# A minibinder against a SnoaL-like domain-containing protein

A binding site built largely of β-strands poses two chemical problems at once. An exposed strand edge offers backbone groups that need precisely placed hydrogen-bond partners, while nonpolar side chains on the face of the sheet need a cover that fits their shape. The target here, a SnoaL-like domain-containing protein from Oscillospiraceae, presents such a site, bordered by loops, to a 63-residue minibinder. All structures and binding effects described here are computed, not measured.

Target sequence: MELGYDSFSSELPEDCLELLFQLGKEKGVDPLASIESEDYFCKLCASYSGPAEGRAAFFQTAIERDFKVMKEAPVWIQGSEWPFYRGKPMMFVGQLDTVVHWDGIASTVSFYVFWDWESGKVQTITQCD

Starting binder: MTDEELEREAREFEAENGVTVTVDLTDEELDRLIASYERIKGEDTEESYAFGLLVARVREKRR

Predicted starting complex, target first:
């Protein structure tokens, strides 16, 4: 019983979560990647009031609208780290993939550049493997 | 770094590495993207450099 607190729940219902994992996979979107991602998808799930058969299309439309990818999705080498700004996912601009030598060891390094067109904020995510 | 130097570096980087640019921008969006880069280019950070290389590629694709 979840009584006594004033805010929304950040927990995603299990049936929504499973569907969101399926729909997000191709775009490098993970509903559990961050607190901001969980909050976004919790709100998305709560906003749907139609029949069960329409939920997948609703989620797909929202993902395509908000996790903007015009040609290619980010290819994450360490799992999705899609950043948010003021509760909204940032636009994926592109990625740079290179090899860096570190103490004679070669590592793959990828830089993922995101942008918020309203504010002009830029965020670069770096992943190494 | 000048715009010309950045364009050269972007071409050199892409010749040996992977560059993926996924935006198909309106003119307004492109102008805002360039303005966003102009605000941070003096920071000389890994973030500003990566963004700059991608901006250079977007501009080249628009030509």
């Amino acid at each position: 019983m979840e009584l006594g607190y004033d805010s929304f729940s950040s927990e995603l219902p299990e049936d929504c979560l499973e569907l969101l994992f399926q729909l997000g996979k191709e775009k490098g979107v993970d509903p559990l990647a961050s607190i901001e991602s969980e909050d976004y998808f919790c709100k998305l799930c709560a906003s749907y009031s139609g029949p069960a058969e329409g939920r997948a299309a609703f989620f797909q439309t929202a993902i395509e609208r908000d996790f903007k990818v015009m040609k290619e999705a980010p290819v994450w080498i360490q799992g999705s780290e899609w950043p948010f700004y003021r509760g909204k996912p940032m636009m994926f601009v592109g990625q740079l993939d290179t090899v860096v030598h570190w103490d004679g060891i070669a590592s793959t390094v990828s830089f993922y550049v995101f942008w918020d067109w309203e504010s002009g904020k830029v965020q670069t995510i770096t992943q190494c493997d | 770094m000048t715009d010309e130097e950045l364009e050269r570096e972007a071409r050199e980087f892409e010749a040996e590495n992977g560059v993926t640019v996924t935006v198909d921008l309106t003119d307004e969006e492109l102008d805002r993207l360039i303005a966003s880069y102009e605000r941070i280019k003096g920071e000389d950070t890994e973030e500003s450099y990566a963004f700059g290389l991608l901006v250079a590629r977007v501009r080249e694709k628009r030509r």

In the starting model, a short binder strand pairs with the target's backbone at Q95 and D97. The binder's first helix meets target L96 and T98, its second lies over W115 and W117, and its third covers the sheet around V93, L96, V113 and V122. Each step tests a mutation against the baseline, the best design up to that point.

Step 1. F51N changes a phenylalanine in the binder's third helix that rests against target V113 and V122. The result is a large predicted loss, and the baseline stays. No reliable bound arrangement emerges. A small polar amide is probably a poor cover for valines, whose side chains offer it no hydrogen bonds in exchange for the water it gives up.

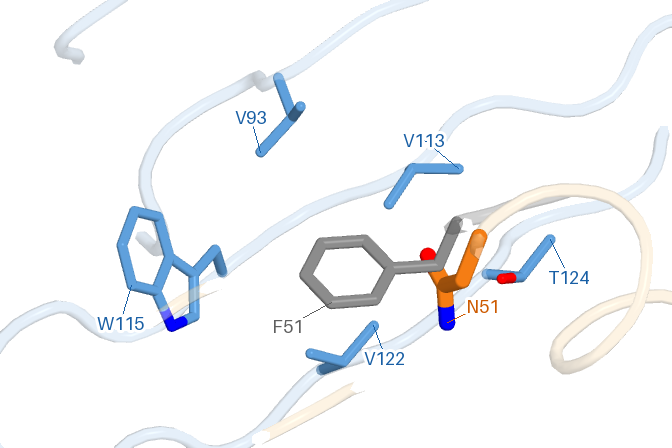
F51N near target V113, W115 and V122, with the old side chain in gray, the new one in orange and target residues in blue. Each close-up shows one of several predicted models, with close polar atoms joined by dashes; the text counts only contacts that most of the models share.

Step 2. L54Y replaces a third-helix leucine that lies across target V93, G94, L96 and V113. The variant is a much poorer predicted binder and is dropped. Its placement on the target becomes uncertain. Glycine leaves a hollow among larger neighbors that leucine can plausibly fill, whereas a rigid, hydroxyl-tipped ring may not fit.

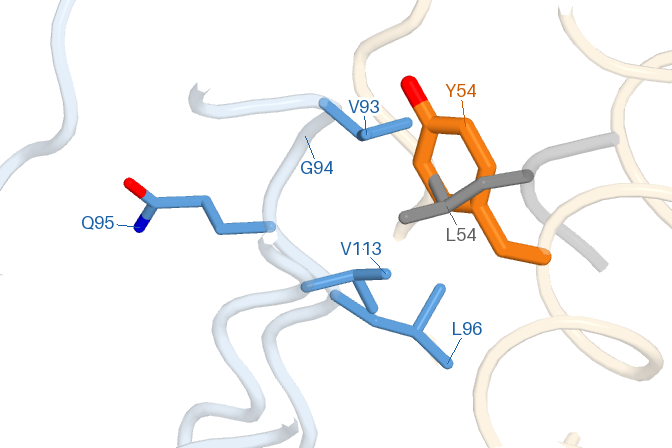
L54Y with target V93, G94, L96 and V113.

Step 3. T22I alters the loop after the binder's strand, where threonine only grazes target M70, K71 and V93. Predicted binding is essentially unchanged, so threonine stays. Isoleucine contacts target M70, F92 and V93, and its backbone hydrogen-bonds to that of V93. These additions bring no net benefit, perhaps because the larger nonpolar group also shields nearby polar backbone atoms.

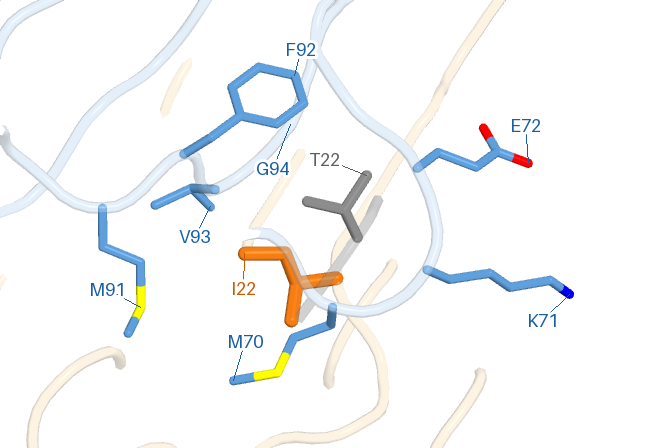
T22I beside target M70, K71, F92 and V93.

Step 4. G18Y adds a side chain to the binder's strand, where glycine makes a backbone hydrogen bond with target D97. This brings a predicted loss and is not kept. The bond survives, and the ring leans against D97, so the contacts alone do not explain the decline. Glycine may allow a backbone shape that tyrosine adopts less easily.

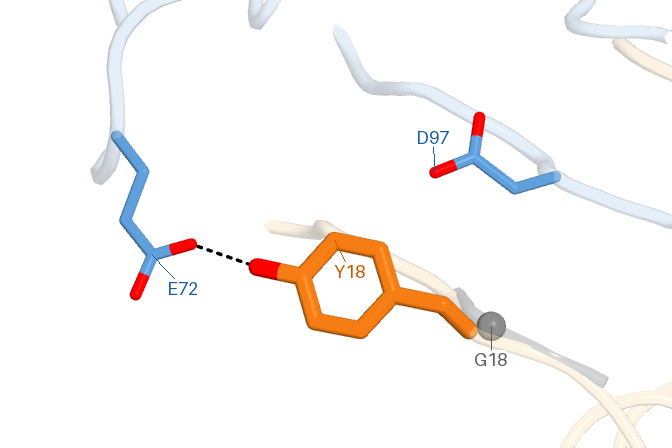
G18Y with target E72 and D97.

Step 5. F13I concerns the first helix, whose phenylalanine covers target L96 and T98. A large predicted loss follows, leaving the baseline in place. The complex can no longer be modelled with confidence. Isoleucine is also hydrophobic, which suggests that the ring's reach and flat shape matter here. Branching close to the backbone may also suit the helix less well.

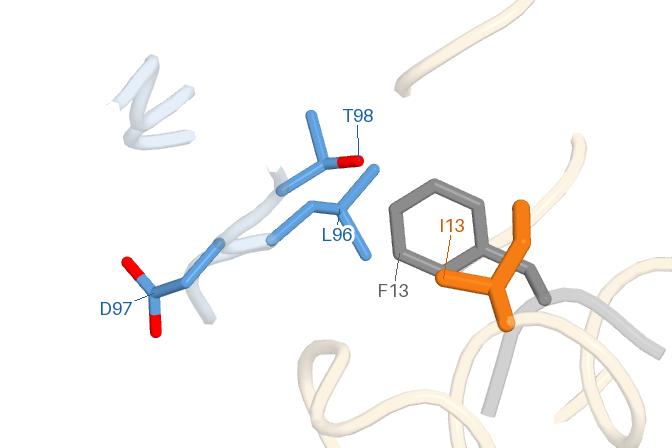
F13I laid onto the earlier design's pose, near target L96, D97 and T98.

Step 6. F51Y adds a hydroxyl to the binder ring that contacts target V113 and V122. This makes a far poorer predicted binder, and it is discarded. No dependable binding mode is found. Together with asparagine, tyrosine suggests that this nonpolar patch resists a polar group, although its extra length could also cause crowding.

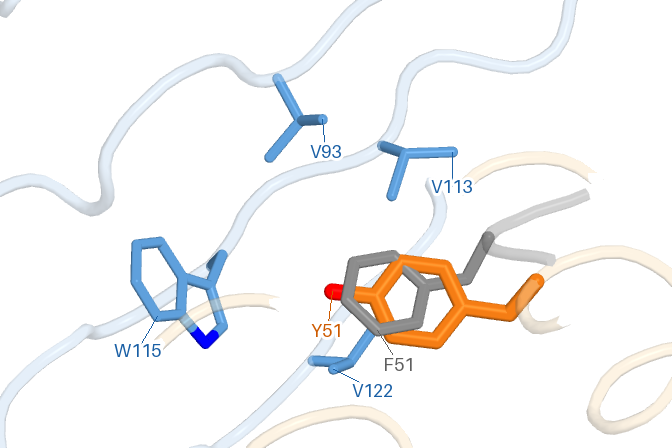
F51Y laid onto the earlier design's pose, among target V93, V113, W115 and V122.

Step 7. R39Y replaces a second-helix arginine that only brushes target S119 and G120. The predicted loss is large, so arginine remains. The variant has no well-defined position on the target, an effect that such light contacts do not explain. A flexible, charged side chain may suit the rim of this acidic target loop better than a stiff ring.

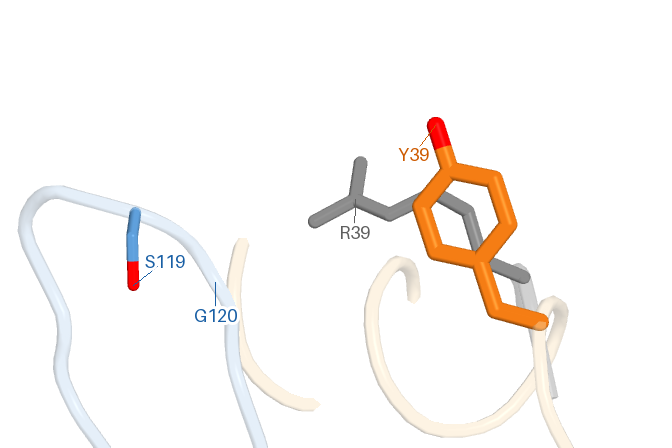
R39Y beside target S119 and G120.

Step 8. S36T adds a methyl group to a second-helix serine that hydrogen-bonds to target W115 and nestles against W115 and G120. The variant is about level with the baseline in predicted binding and is not adopted. Threonine keeps the hydrogen bond but not the close packing. Binder L33 gains contact with target V93 and binder F51 with W115, while binder E46 leaves F111. The retained hydroxyl probably makes the exchange tolerable.

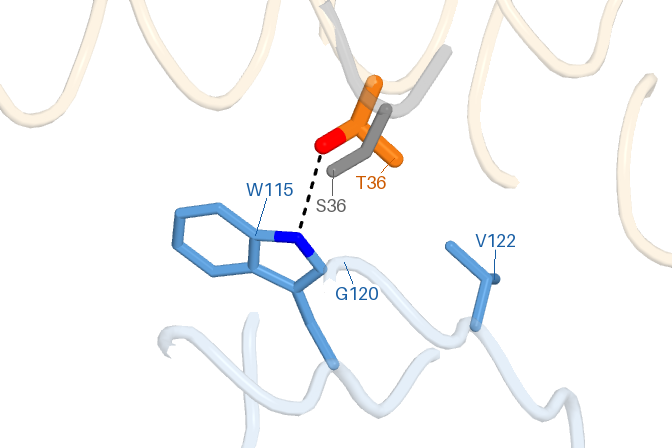
S36T with target W115, G120 and V122.

Step 9. E29P puts proline near the start of the second helix, where glutamate lightly touches target W115. The outcome is a large predicted loss, and the mutation is set aside. No trustworthy complex is obtained. The faint original contact offers little explanation, but proline restricts the backbone and lacks an amide hydrogen, so it may disturb how the helix meets the target's tryptophans.

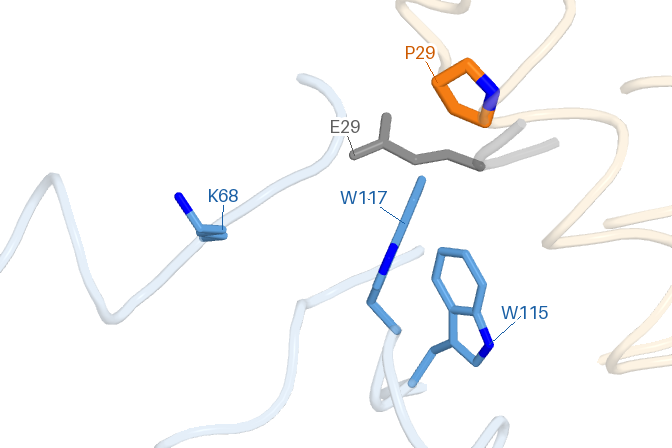
E29P near target K68, W115 and W117.

Step 10. T22S removes a methyl group from the binder threonine that skims target M70, K71 and V93. It yields a predicted gain and becomes the baseline. Serine hydrogen-bonds to the backbone of target M70 and E72, makes backbone-to-backbone bonds with K71 and V93, and touches F92. Binder V23 now meets target V93, binder D24 meets K71, and binder S36 bonds to the backbone of G120. Threonine and isoleucine both branch near the backbone; without that branch, the loop can probably settle closer and put its hydroxyl to use.

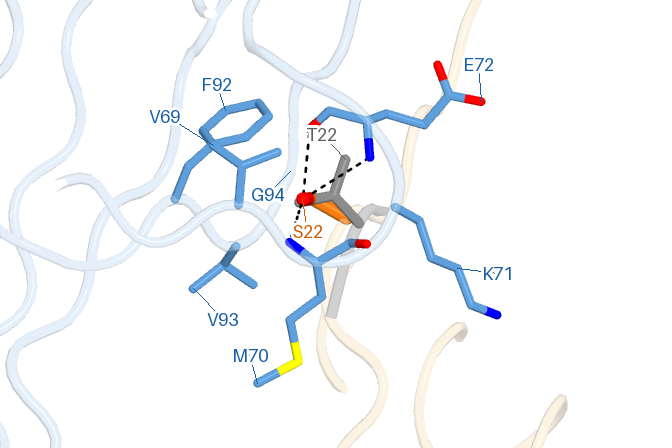
T22S among target M70, K71, E72, F92 and V93.

Step 11. E47D, made on the T22S baseline, shortens a third-helix glutamate that lies against target T124. There is no appreciable predicted change, and glutamate is retained. Aspartate touches target V122 and Q123 and hydrogen-bonds to both the side chain and backbone of T124. Meanwhile binder S22 gives up its bonds to target K71 and E72 and its contact with F92, resting against M70 and K71 instead. Improvement at one end of the interface may be offset at the other.

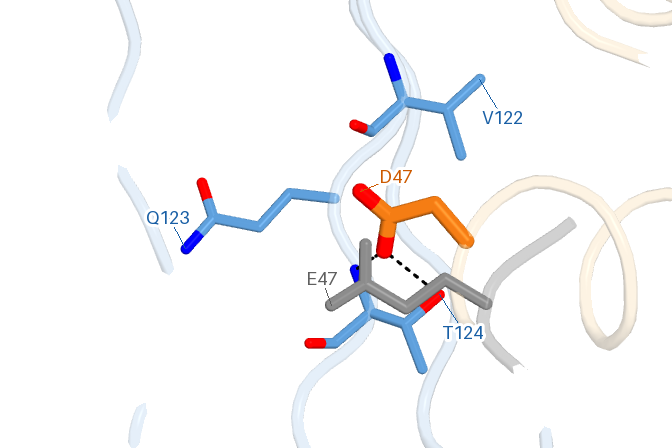
E47D with target V122, Q123 and T124.

Step 12. S22F exchanges the binder serine that bonds to the backbone of target M70, K71, E72 and V93 for a large ring. The variant is a poorer predicted binder, so serine stays. Phenylalanine contacts M70 and K71, but the hydrogen bonds disappear, as do the interactions that binder V23, D24 and S36 acquired with T22S. Bulk at this position probably holds the loop away from the target's backbone.

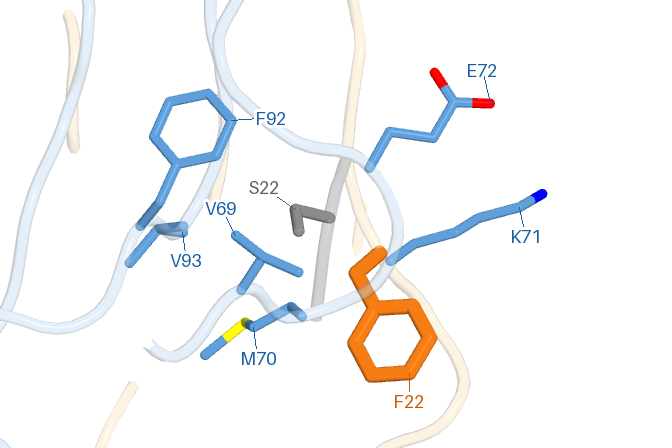
S22F beside target M70, K71, E72 and V93.

Step 13. E46M replaces a third-helix glutamate that, in the current baseline, has only glancing contact with target F111. Predicted binding holds about steady, and the mutation is not carried forward. Methionine does settle against F111, a chemically reasonable pairing of a flexible nonpolar chain with an aromatic ring. The contact may be too peripheral to add much.

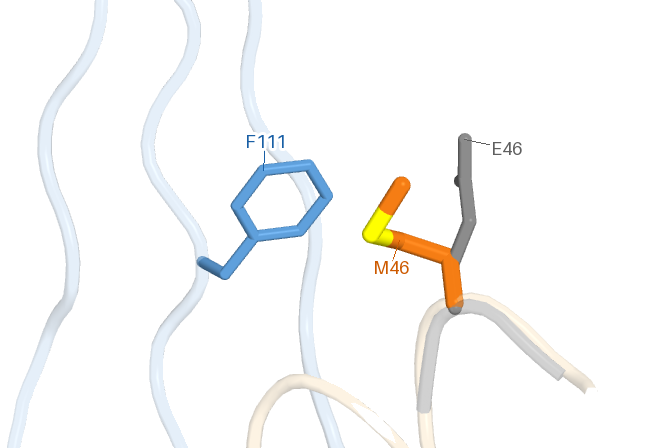
E46M next to target F111.

Step 14. L33Q substitutes an amide for the second-helix leucine that lies against target W115. A large predicted loss results, and leucine is kept. The binder no longer docks convincingly in the model. Glutamine is similar in size, so the likely cause is the exchange of a nonpolar surface for a polar one against the indole ring.

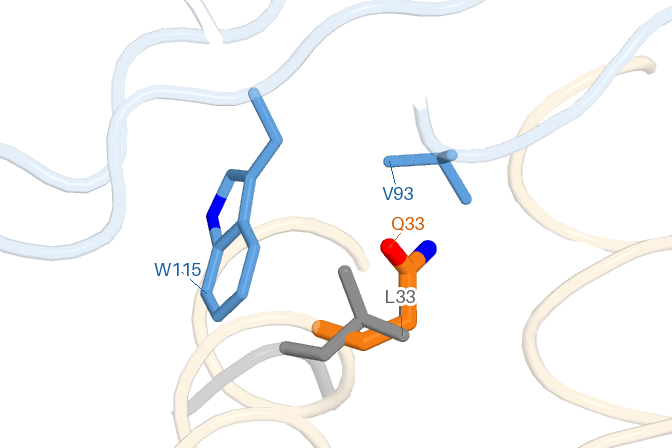
L33Q laid onto the earlier design's pose, with target V93 and W115.

Step 15. L33R places a positive charge at the same binder position, where leucine covers target W115. This is a much poorer predicted binder, and the baseline stands. Its bound orientation is unresolved. Arginine can stack on tryptophan in other settings, but both replacements suggest that this spot favors a compact hydrocarbon, perhaps because leucine also supports the binder's own core.

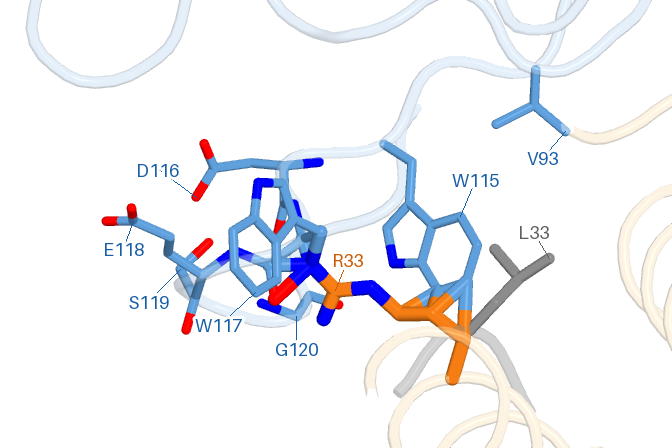
L33R near target V93, W115 and the stretch from D116 to G120.

Step 16. V23K changes the binder loop valine that contacts target V93. It carries a large predicted loss and is not retained. Lysine finds no consistent partner on the target. Its neighbor S22 loses its bonds to target K71 and E72 and its contact with F92, although S22 now leans on M70 and K71 and binder L33 reaches M70. A charged chain probably cannot replace valine as a nonpolar anchor for this loop.

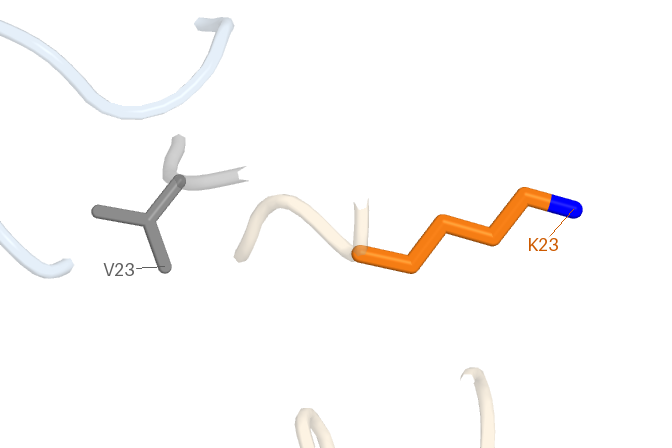
V23K with the old binder laid onto the new pose, and no target residue close enough to be drawn.

Step 17. N17K replaces the asparagine just before the binder's strand, which touches and hydrogen-bonds to target T98. The predicted loss is large, so asparagine stays. No credible complex is modelled. A short amide can both donate and accept hydrogen bonds close to the backbone, and the longer, donor-only lysine probably cannot reproduce that geometry.

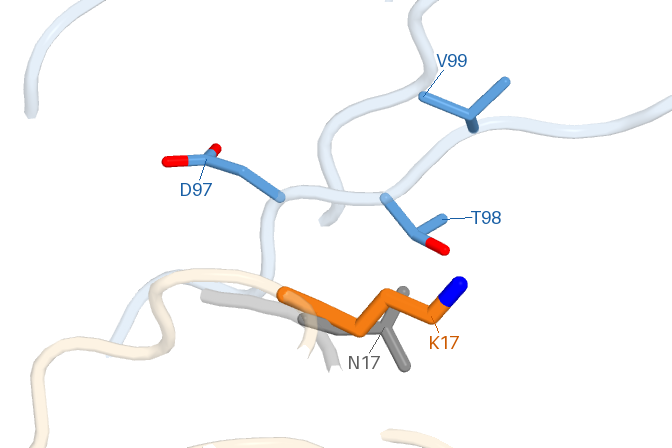
N17K with target D97, T98 and V99.

Step 18. F51L trades the binder ring over target V113 and V122 for a smaller aliphatic side chain. The variant is a better predicted binder and becomes the baseline. Leucine keeps contact with both valines. Binder V23 gains a backbone hydrogen bond with target V93 and binder E47 reaches V122, while binder L54 loses contact with V93. Unlike asparagine and tyrosine, leucine keeps the patch wholly nonpolar, and its smaller size may let the surrounding interface seat more closely.

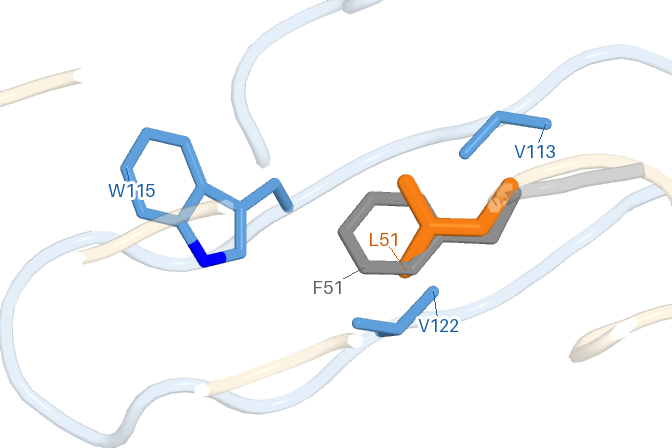
F51L with target V113, W115 and V122.

The best design overall carries T22S/F51L. It is a far better predicted binder than the starting design, and its interface is modelled with confidence.

Final binder: MTDEELEREAREFEAENGVTVSVDLTDEELDRLIASYERIKGEDTEESYALGLLVARVREKRR

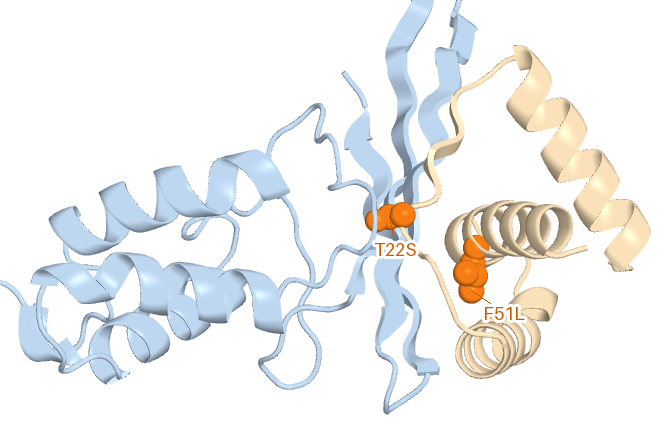
The final complex, with the target in pale blue, the binder in pale orange and the side chains changed by T22S/F51L as orange spheres.

For this target, the predictions favor well-fitted nonpolar cover over the sheet. On the binder, that means phenylalanine at 13 against target L96 and T98, valine at 23 against V93, leucine at 33 against W115, leucine at 51 against V113 and V122, and leucine at 54 over G94, L96 and V113. They disfavor polar or charged groups at 23, 33 and 51, tyrosine at 54 and isoleucine at 13.

Around that cover, the predictions favor small residues that hydrogen-bond precisely: binder N17 to target T98, G18 pairing with D97, S22 fitting against the backbone of K71, E72 and V93, and a hydroxyl at 36 for W115. Bulky rings at binder positions 18, 22 and 39, lysine at 17 and proline at 29 are best avoided. Positions 46 and 47 tolerate the replacements tried, but their added contacts bring no predicted gain.